User: The target is a response regulator.

Target sequence: MDDPVRLTARILVMDDEESILDVTSEILRVFGYEVGVATSGEMALKMYQEAMDEGNRYDIVIMDLTVPMGMGGGEAIIELLKIDPQAKAIVSTGLVDEPLVKNFRSYGFVGILPKPYRMQDLEKVVRAALSEPKERRDTTVPRTE

Starting minibinder: PIEKLKRYVRILRRLLLIYSKHRDHDGDHDGDIGDQIYKLLDNLFSEIFEMIIKEKKEKKKKQ

This is the structural model for those sequences.
Amino acid sequence: MDDPVRLTARILVMDDEESILDVTSEILRVFGYEVGVATSGEMALKMYQEAMDEGNRYDIVIMDLTVPMGMGGGEAIIELLKIDPQAKAIVSTGLVDEPLVKNFRSYGFVGILPKPYRMQDLEKVVRAALSEPKERRDTTVPRTE
Amino acid sequence: PIEKLKRYVRILRRLLLIYSKHRDHDGDHDGDIGDQIYKLLDNLFSEIFEMIIKEKKEKKKKQ
């Protein structure tokens, strides 16, 4: 019933472009990660919830900001943090001038990965996110300070 | 453009395999050779990514 101690980090990658999913996931797997892929925010949320229910949640979710025919990362992050307040998400986008991009931490993301990105940048941002302490998002009433 | 992208992805997969086997053989990869393979992968991945973005953008214009 306890979660097993995992030695391999699990990364979920969400992007509507399957070619990006193919090459990015292969690289991450060679880096030693377990990788799940999703083509929309809805699919990513479902996969995250299922993994969490099985006691094997994803350690990082990399989200494309916009998905033309579905939920993009800007919407998905809100729902993800409702599902798991400790979730770690990296936003990936080609839209570098959007307010979310400039303020990604205030939107709940722990990192940003502008498109196009290099393999070394992918590795660096993932490693940095894994090193961040998990943040507990409790609903406890704030104390008078 | 599509055939070029497919060719580059095939090359990337072979380089990834070489990189992975090189690392597994020694437990750590050789410093100089491993660094060279990594740099080739990084450059090729960047080129593939650029081609994917360009192709997606061109399809949008034709629609």

Reply: Every structure and binding outcome here is a prediction, and none has been measured.

User: How does the binder fare in the first round, with Phe45→Leu/Ile48→Val?

Reply: It scores below the starting design, which stays the reference. Leu45 keeps phenylalanine's contacts with target Ile27, Arg118 and Met119 but misses Val23 and Tyr117, and Val48 loses a faint contact with Val23. The smaller side chains probably underfill this largely hydrophobic patch.

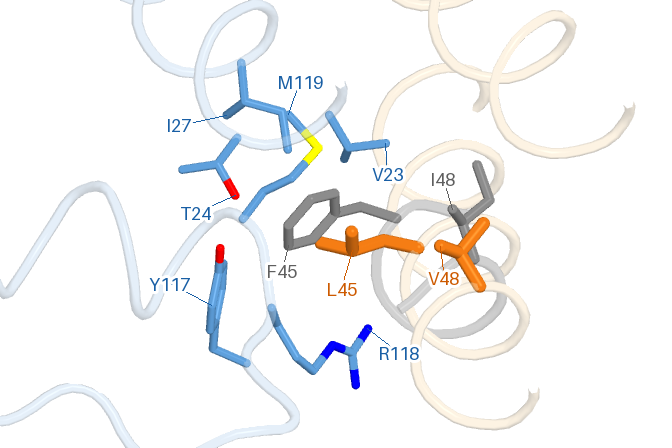
Phe45→Leu/Ile48→Val near target Val23, Ile27 and Met119, with old side chains gray, new ones orange and target residues blue. The close-ups each come from a single predicted structure, whose polar contacts are dashed; the text follows the consensus of the predictions, so the two can differ.

User: What about Arg13→Ile/Phe49→Met?

Reply: The ranking is about level, so the reference stands. Ile13 still touches target Glu26 but cannot form arginine's salt bridge. Met49 reaches target Ile20, Lys115, Pro116 and Tyr117 just as phenylalanine does, suggesting that a long, flexible nonpolar chain can sometimes replace the ring.

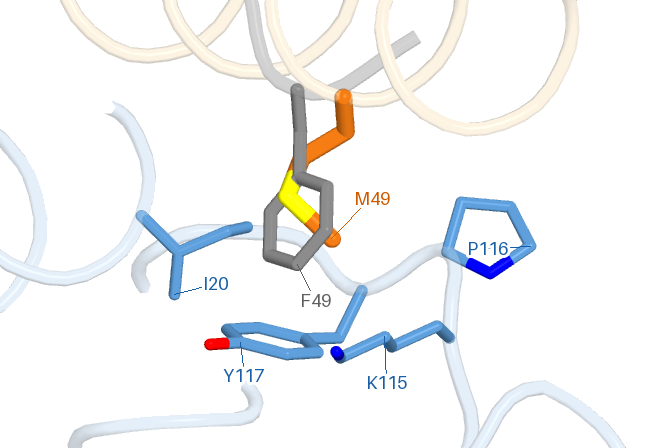
Phe49→Met beside target Ile20, Lys115, Pro116 and Tyr117.

User: And Asp26→Gly/Ser46→Leu?

Reply: This pair is predicted to improve binding and becomes the reference. Where Ser46, on the binder's second helix, only grazes target Arg118, leucine lies against both Pro116 and Arg118. Loop position 26 has no lasting target contact either way. Added nonpolar packing is a plausible cause, though neither mutation is tested alone.

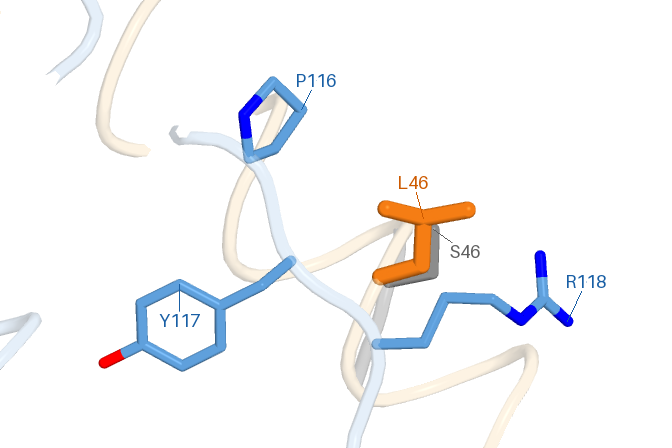
Ser46→Leu beside target Pro116, Tyr117 and Arg118.

User: What does Arg23→Leu/Phe45→Ile do to that reference?

Reply: The modelled interaction gets much weaker. Leu23 cannot donate arginine's hydrogen bond to the backbone of target Val30. Ile45 retains target Val23, Ile27 and Met119 but loses Tyr117 and Arg118, so, like leucine, it seems too short to span the patch.

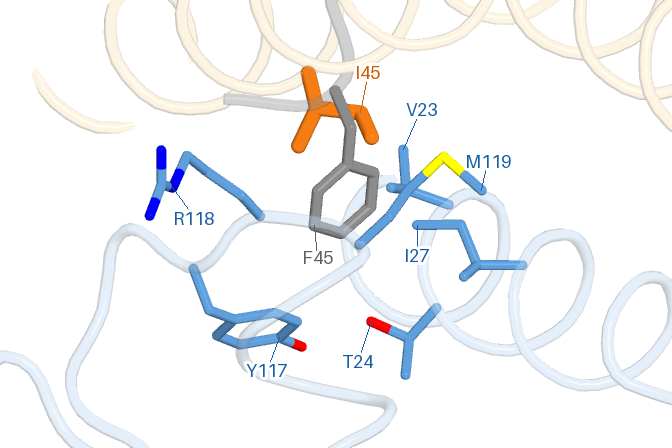
Phe45→Ile among target Val23, Ile27, Tyr117 and Met119.

User: How about Tyr38→Phe/Phe49→Leu?

Reply: That ranks lower. Phe38 still rests against target Met119 and Gln120, but lacks the hydroxyl that bonds to Glu123. Leu49 keeps target Pro116 and Tyr117 while giving up Ile20 and Lys115. Either loss could account for the drop.

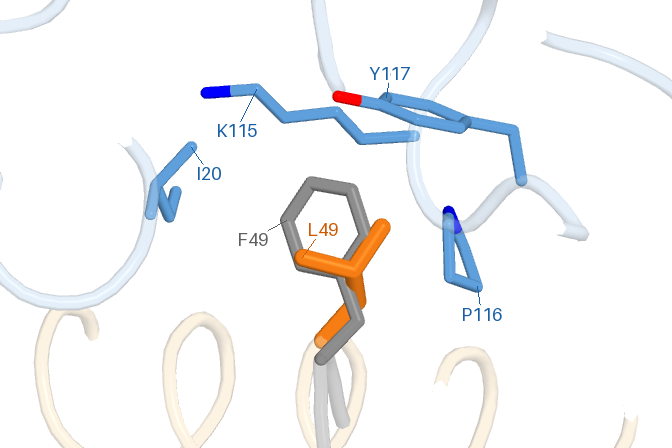
Phe49→Leu near target Ile20, Lys115, Pro116 and Tyr117.

User: What happens with Asp42→Trp/Leu46→Met?

Reply: It scores far below the reference. Binder Asp42 normally forms a salt bridge with target Arg118 and hydrogen bonds to the backbone of Met119 and Gln120, at the start of a helix. Tryptophan lacks the carboxylate suited to that site, but the variant cannot be placed reliably, so its contacts are unknown.

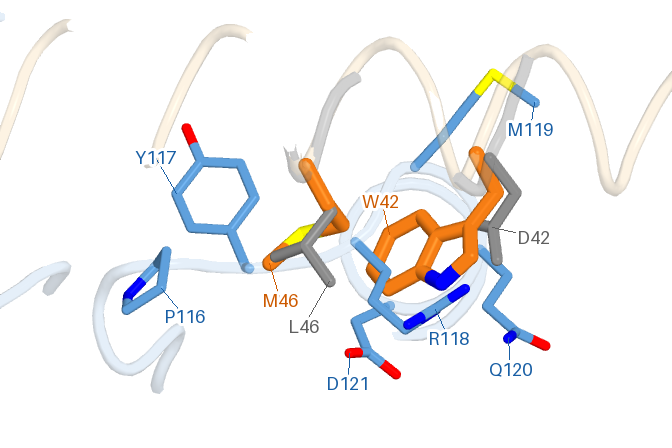
Asp42→Trp/Leu46→Met laid onto the reference pose, near target Pro116, Arg118, Met119 and Gln120.

User: And Leu41→Trp/Ile53→Val?

Reply: These are predicted to impair binding severely. In the reference, Leu41 meets target Met119 and Ile53 meets target Pro116. Tryptophan may crowd the interface and valine may fall short, but there is no trustworthy bound arrangement to confirm either idea.

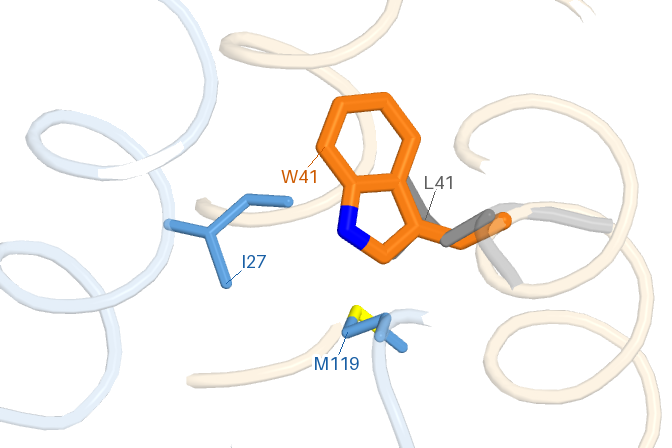
Leu41→Trp beside target Ile27 and Met119.

User: Where does Phe45→Trp/Phe49→Val rank?

Reply: Far lower. Trp45 keeps phenylalanine's contacts, adds target Thr24 and donates a hydrogen bond to the Tyr117 backbone. Val49, however, touches only target Pro116, and binder Asp42 and Leu46 also shed contacts. Shrinking position 49 may outweigh the gains, or the larger ring may disturb its neighbors.

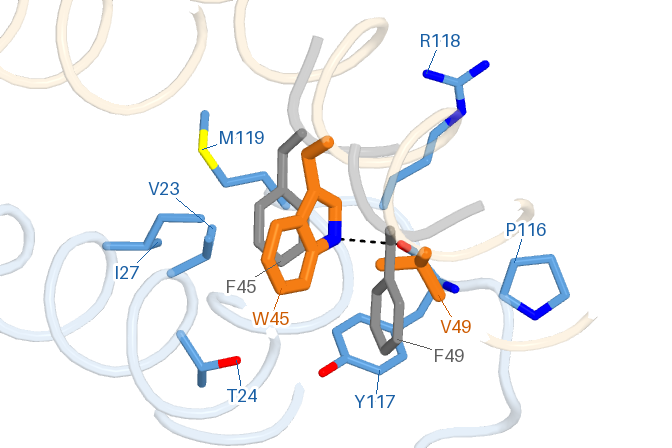
Phe45→Trp/Phe49→Val near target Thr24, Ile27, Pro116 and Tyr117.

User: What comes of Leu16→Gln/Lys56→Arg?

Reply: The modelled interaction weakens sharply. Leu16, on the binder's first helix, sits against target Glu26, Ile27 and Val30, whereas polar glutamine only brushes Val30. Arg56 keeps the salt bridge to target Asp16 and adds Glu17, which apparently cannot make up for the lost hydrophobic packing.

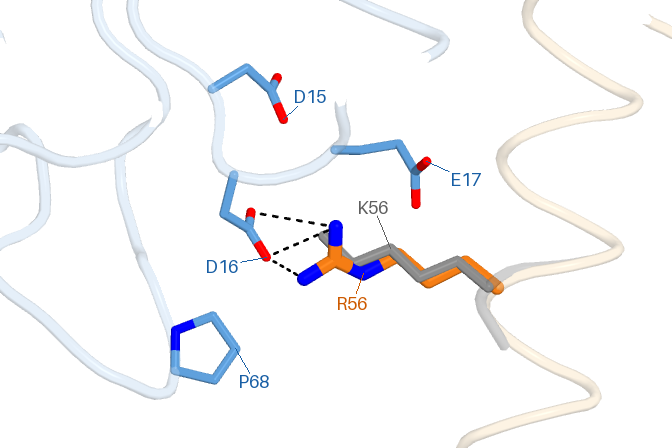
Lys56→Arg near target Asp15, Asp16 and Glu17.

User: How does Phe49→Trp/Ile53→Tyr compare?

Reply: It scores below the reference. Trp49 retains the old contacts and gains a hydrogen bond to the backbone of target Tyr117, while Tyr53 trades target Pro116 for Lys115. Binder Asp42 and Asn43 lose hydrogen bonds to the target's Gln120 backbone and Arg118, respectively, so the added bulk may shift the helix.

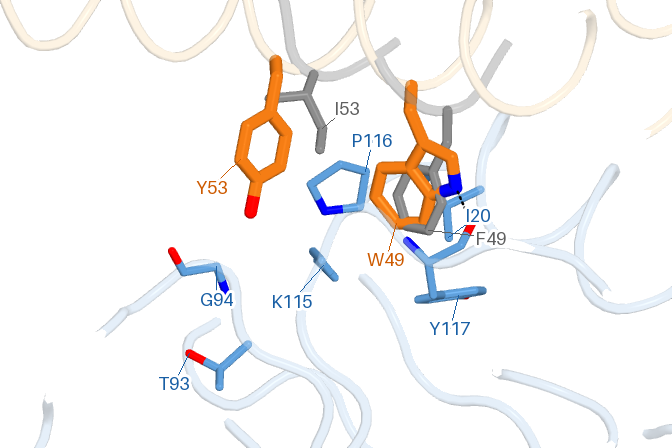
Phe49→Trp/Ile53→Tyr beside target Ile20, Lys115, Pro116 and Tyr117.

User: And the round with Leu16→Val/Leu46→Asn?

Reply: This design ranks lower. Val16 reaches target Val30 but no longer Glu26 or Ile27, and Asn46 keeps target Arg118 but loses Pro116. Despite some new packing elsewhere, leucine's nonpolar reach appears useful at one or both positions.

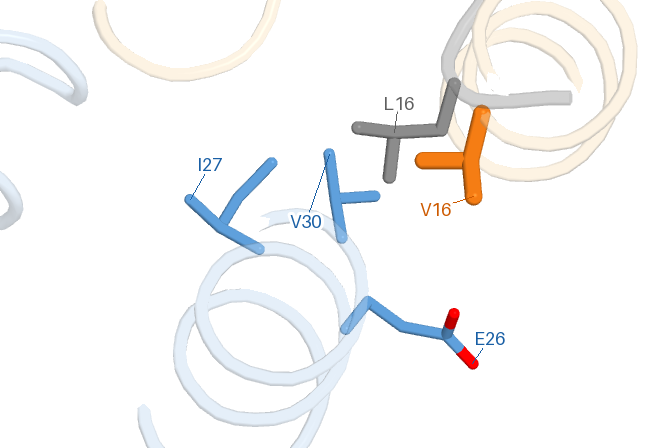
Leu16→Val beside target Glu26, Ile27 and Val30.

User: What about Leu41→Asn/Phe45→Trp?

Reply: Predicted binding is greatly impaired. The mutations put a polar group where leucine meets target Met119 and enlarge the neighboring ring. With no dependable placement of the binder, contacts cannot show which matters more.

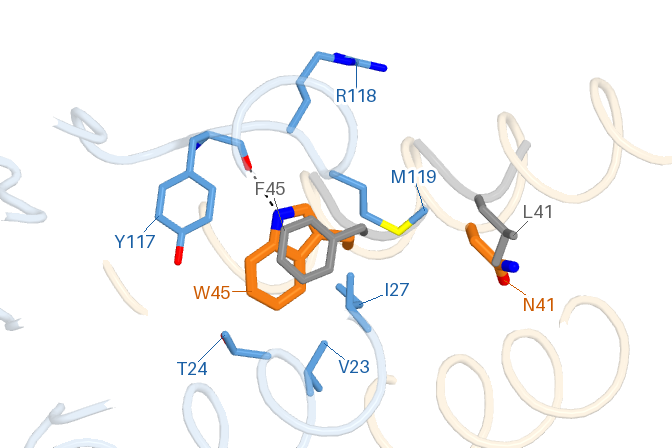
Leu41→Asn/Phe45→Trp near target Val23, Ile27, Tyr117 and Met119.

User: How does Leu16→Tyr/Tyr38→Met do?

Reply: It ranks far below the reference. Tyr16 holds only target Val30, so a larger residue does not reproduce leucine's fit either. Met38 touches target Val30, Phe31 and Met119, but loses Gln120 and the hydrogen bond to Glu123. Binder Leu12 and Arg23 lose contacts too, hinting that the first helix sits differently.

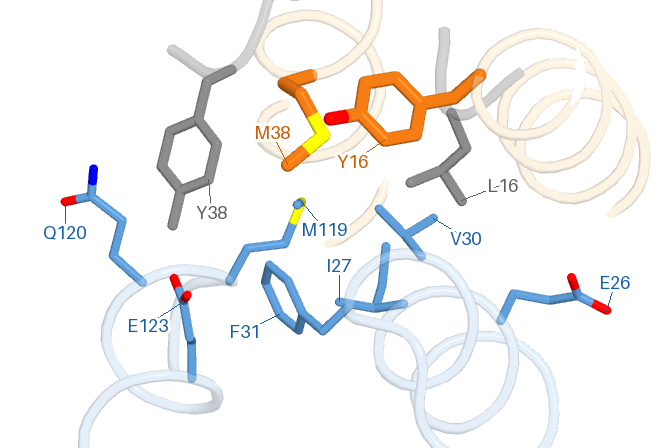
Leu16→Tyr/Tyr38→Met near target Val30, Phe31, Met119 and Glu123.

User: What is the effect of Asp42→Asn/Leu46→Val?

Reply: The modelled interaction gets far weaker. Neutral Asn42 preserves the backbone hydrogen bonds to target Met119 and Gln120 but loses aspartate's other contacts, including the Arg118 salt bridge. Val46 no longer reaches target Pro116. Lost charge and lost packing may both contribute.

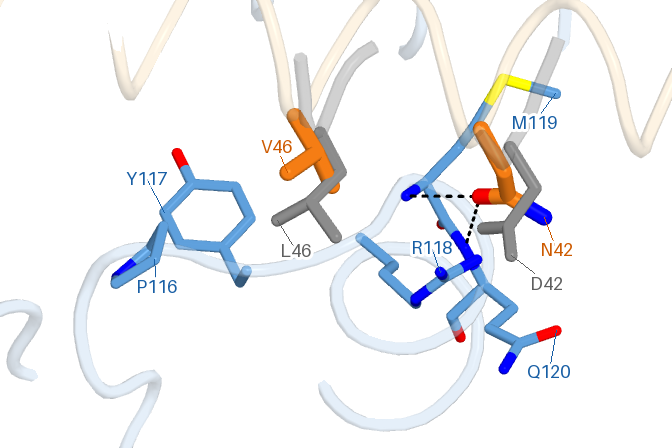
Asp42→Asn/Leu46→Val beside target Pro116, Arg118, Met119 and Gln120.

User: And Asp42→Lys/Phe49→Met?

Reply: That scores far below the reference. Lys42 only skims target Met119 and Gln120, and its positive charge is a poor match for nearby Arg118. Met49 now misses target Ile20 and Lys115. Since methionine is tolerated alongside Arg13→Ile, the charge reversal is the likelier cause, though it is not isolated.

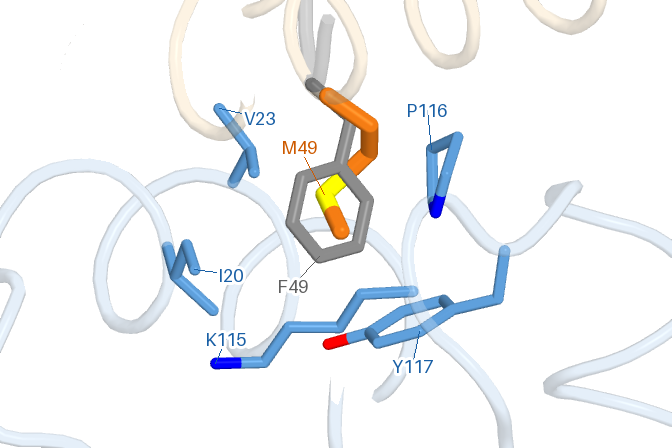
Phe49→Met near target Ile20, Val23, Pro116 and Tyr117.

User: What about Asp42→Tyr/Phe49→Met?

Reply: It ranks much lower, and the reference stays. Tyrosine replaces the small carboxylate beside target Arg118 with a large neutral ring. That may fit poorly, but the binder's position is too uncertain to tell.

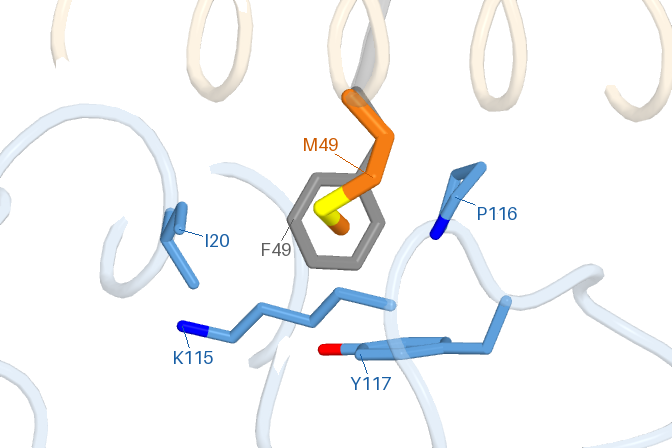
Phe49→Met with target Ile20, Lys115, Pro116 and Tyr117.

User: How does Asp42→Ile/Phe45→Tyr fare?

Reply: The modelled interaction gets stronger, making this the new reference. Ile42 gives up aspartate's salt bridge and hydrogen bonds and settles against target Phe31 and Gln120. Tyr45 loses target Arg118 but keeps Val23, Ile27, Tyr117 and Met119, and adds a hydrogen bond to Thr24. Binder Tyr19 and Tyr38 also engage target Phe31, while Tyr38 and Leu41 leave target Met119. Hydrophobic packing and the new bond seem to replace the polar network, though neither mutation can be credited alone.

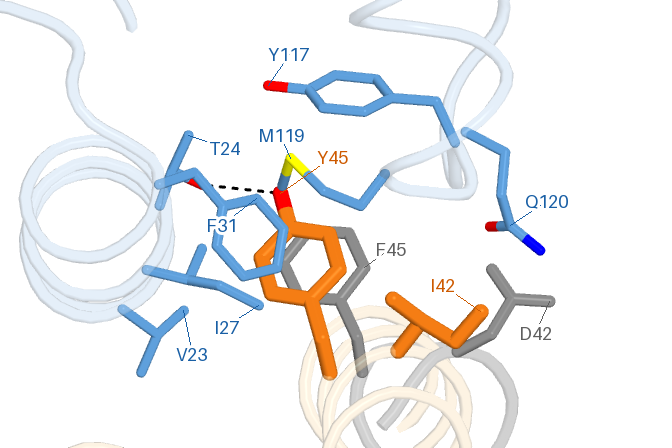
Asp42→Ile/Phe45→Tyr among target Thr24, Ile27, Phe31 and Gln120.

User: And Ser20→Val/Glu50→Tyr?

Reply: This pair is predicted to impair binding greatly and is not kept. In the reference, Ser20 lightly contacts target Val30 and Glu50 lies against target Pro116. Both replacements are bulkier and less polar, but no reliable complex emerges, so contacts do not explain the drop.

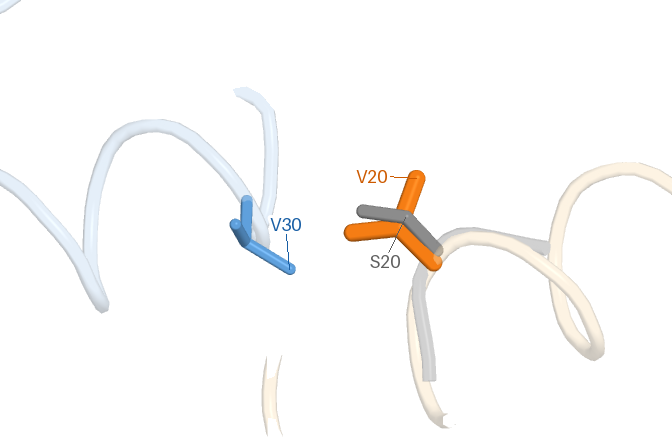
Ser20→Val laid onto the reference pose, beside target Val30.

User: Which design is best overall?

Reply: The one carrying Asp26→Gly/Asp42→Ile/Phe45→Tyr/Ser46→Leu. It scores far above the start, and its interface is predicted with confidence.

Final sequence: PIEKLKRYVRILRRLLLIYSKHRDHGGDHDGDIGDQIYKLLINLYLEIFEMIIKEKKEKKKKQ

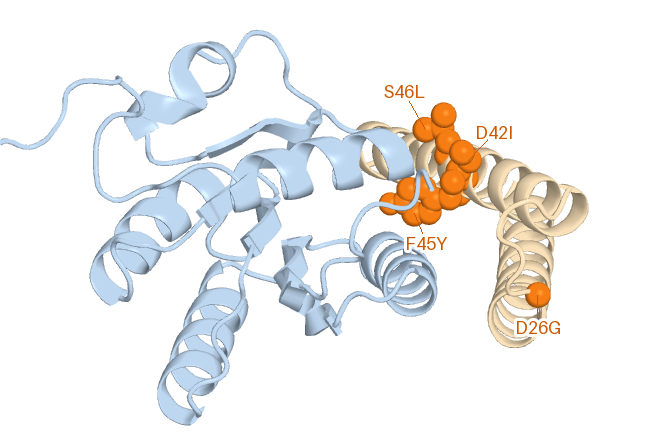
The whole final complex, with the target pale blue, the binder pale orange and side chains that differ from the start as orange spheres.

User: What does this target want from a binder?

Reply: The predictions favor a mostly hydrophobic face covering the target's helix from Ile20 to Phe31 and its loop from Lys115 to Arg118. An aromatic ring at binder position 45 bridges the two, best as tyrosine bonded to target Thr24 and paired with binder Ile42 against target Phe31. With Phe45, aspartate is the favored residue at 42. The predictions also favor leucine at binder positions 16 and 46 and phenylalanine at 49, where methionine is tolerated in one pairing. At the edges, binder Arg13 and Lys56 retain salt bridges to target Glu26 and Asp16, although the first appears dispensable.

Because the mutations come in pairs, the warnings are tentative. Lower-ranking binders carry leucine or isoleucine at 45, leucine or valine at 49, or tryptophan at either. Others replace Leu16 or Leu41, shorten Leu46, or put asparagine, lysine or a large aromatic at 42. An extra hydrogen bond or salt bridge is not enough by itself to improve predicted binding, so the fit of the nonpolar side chains should come first.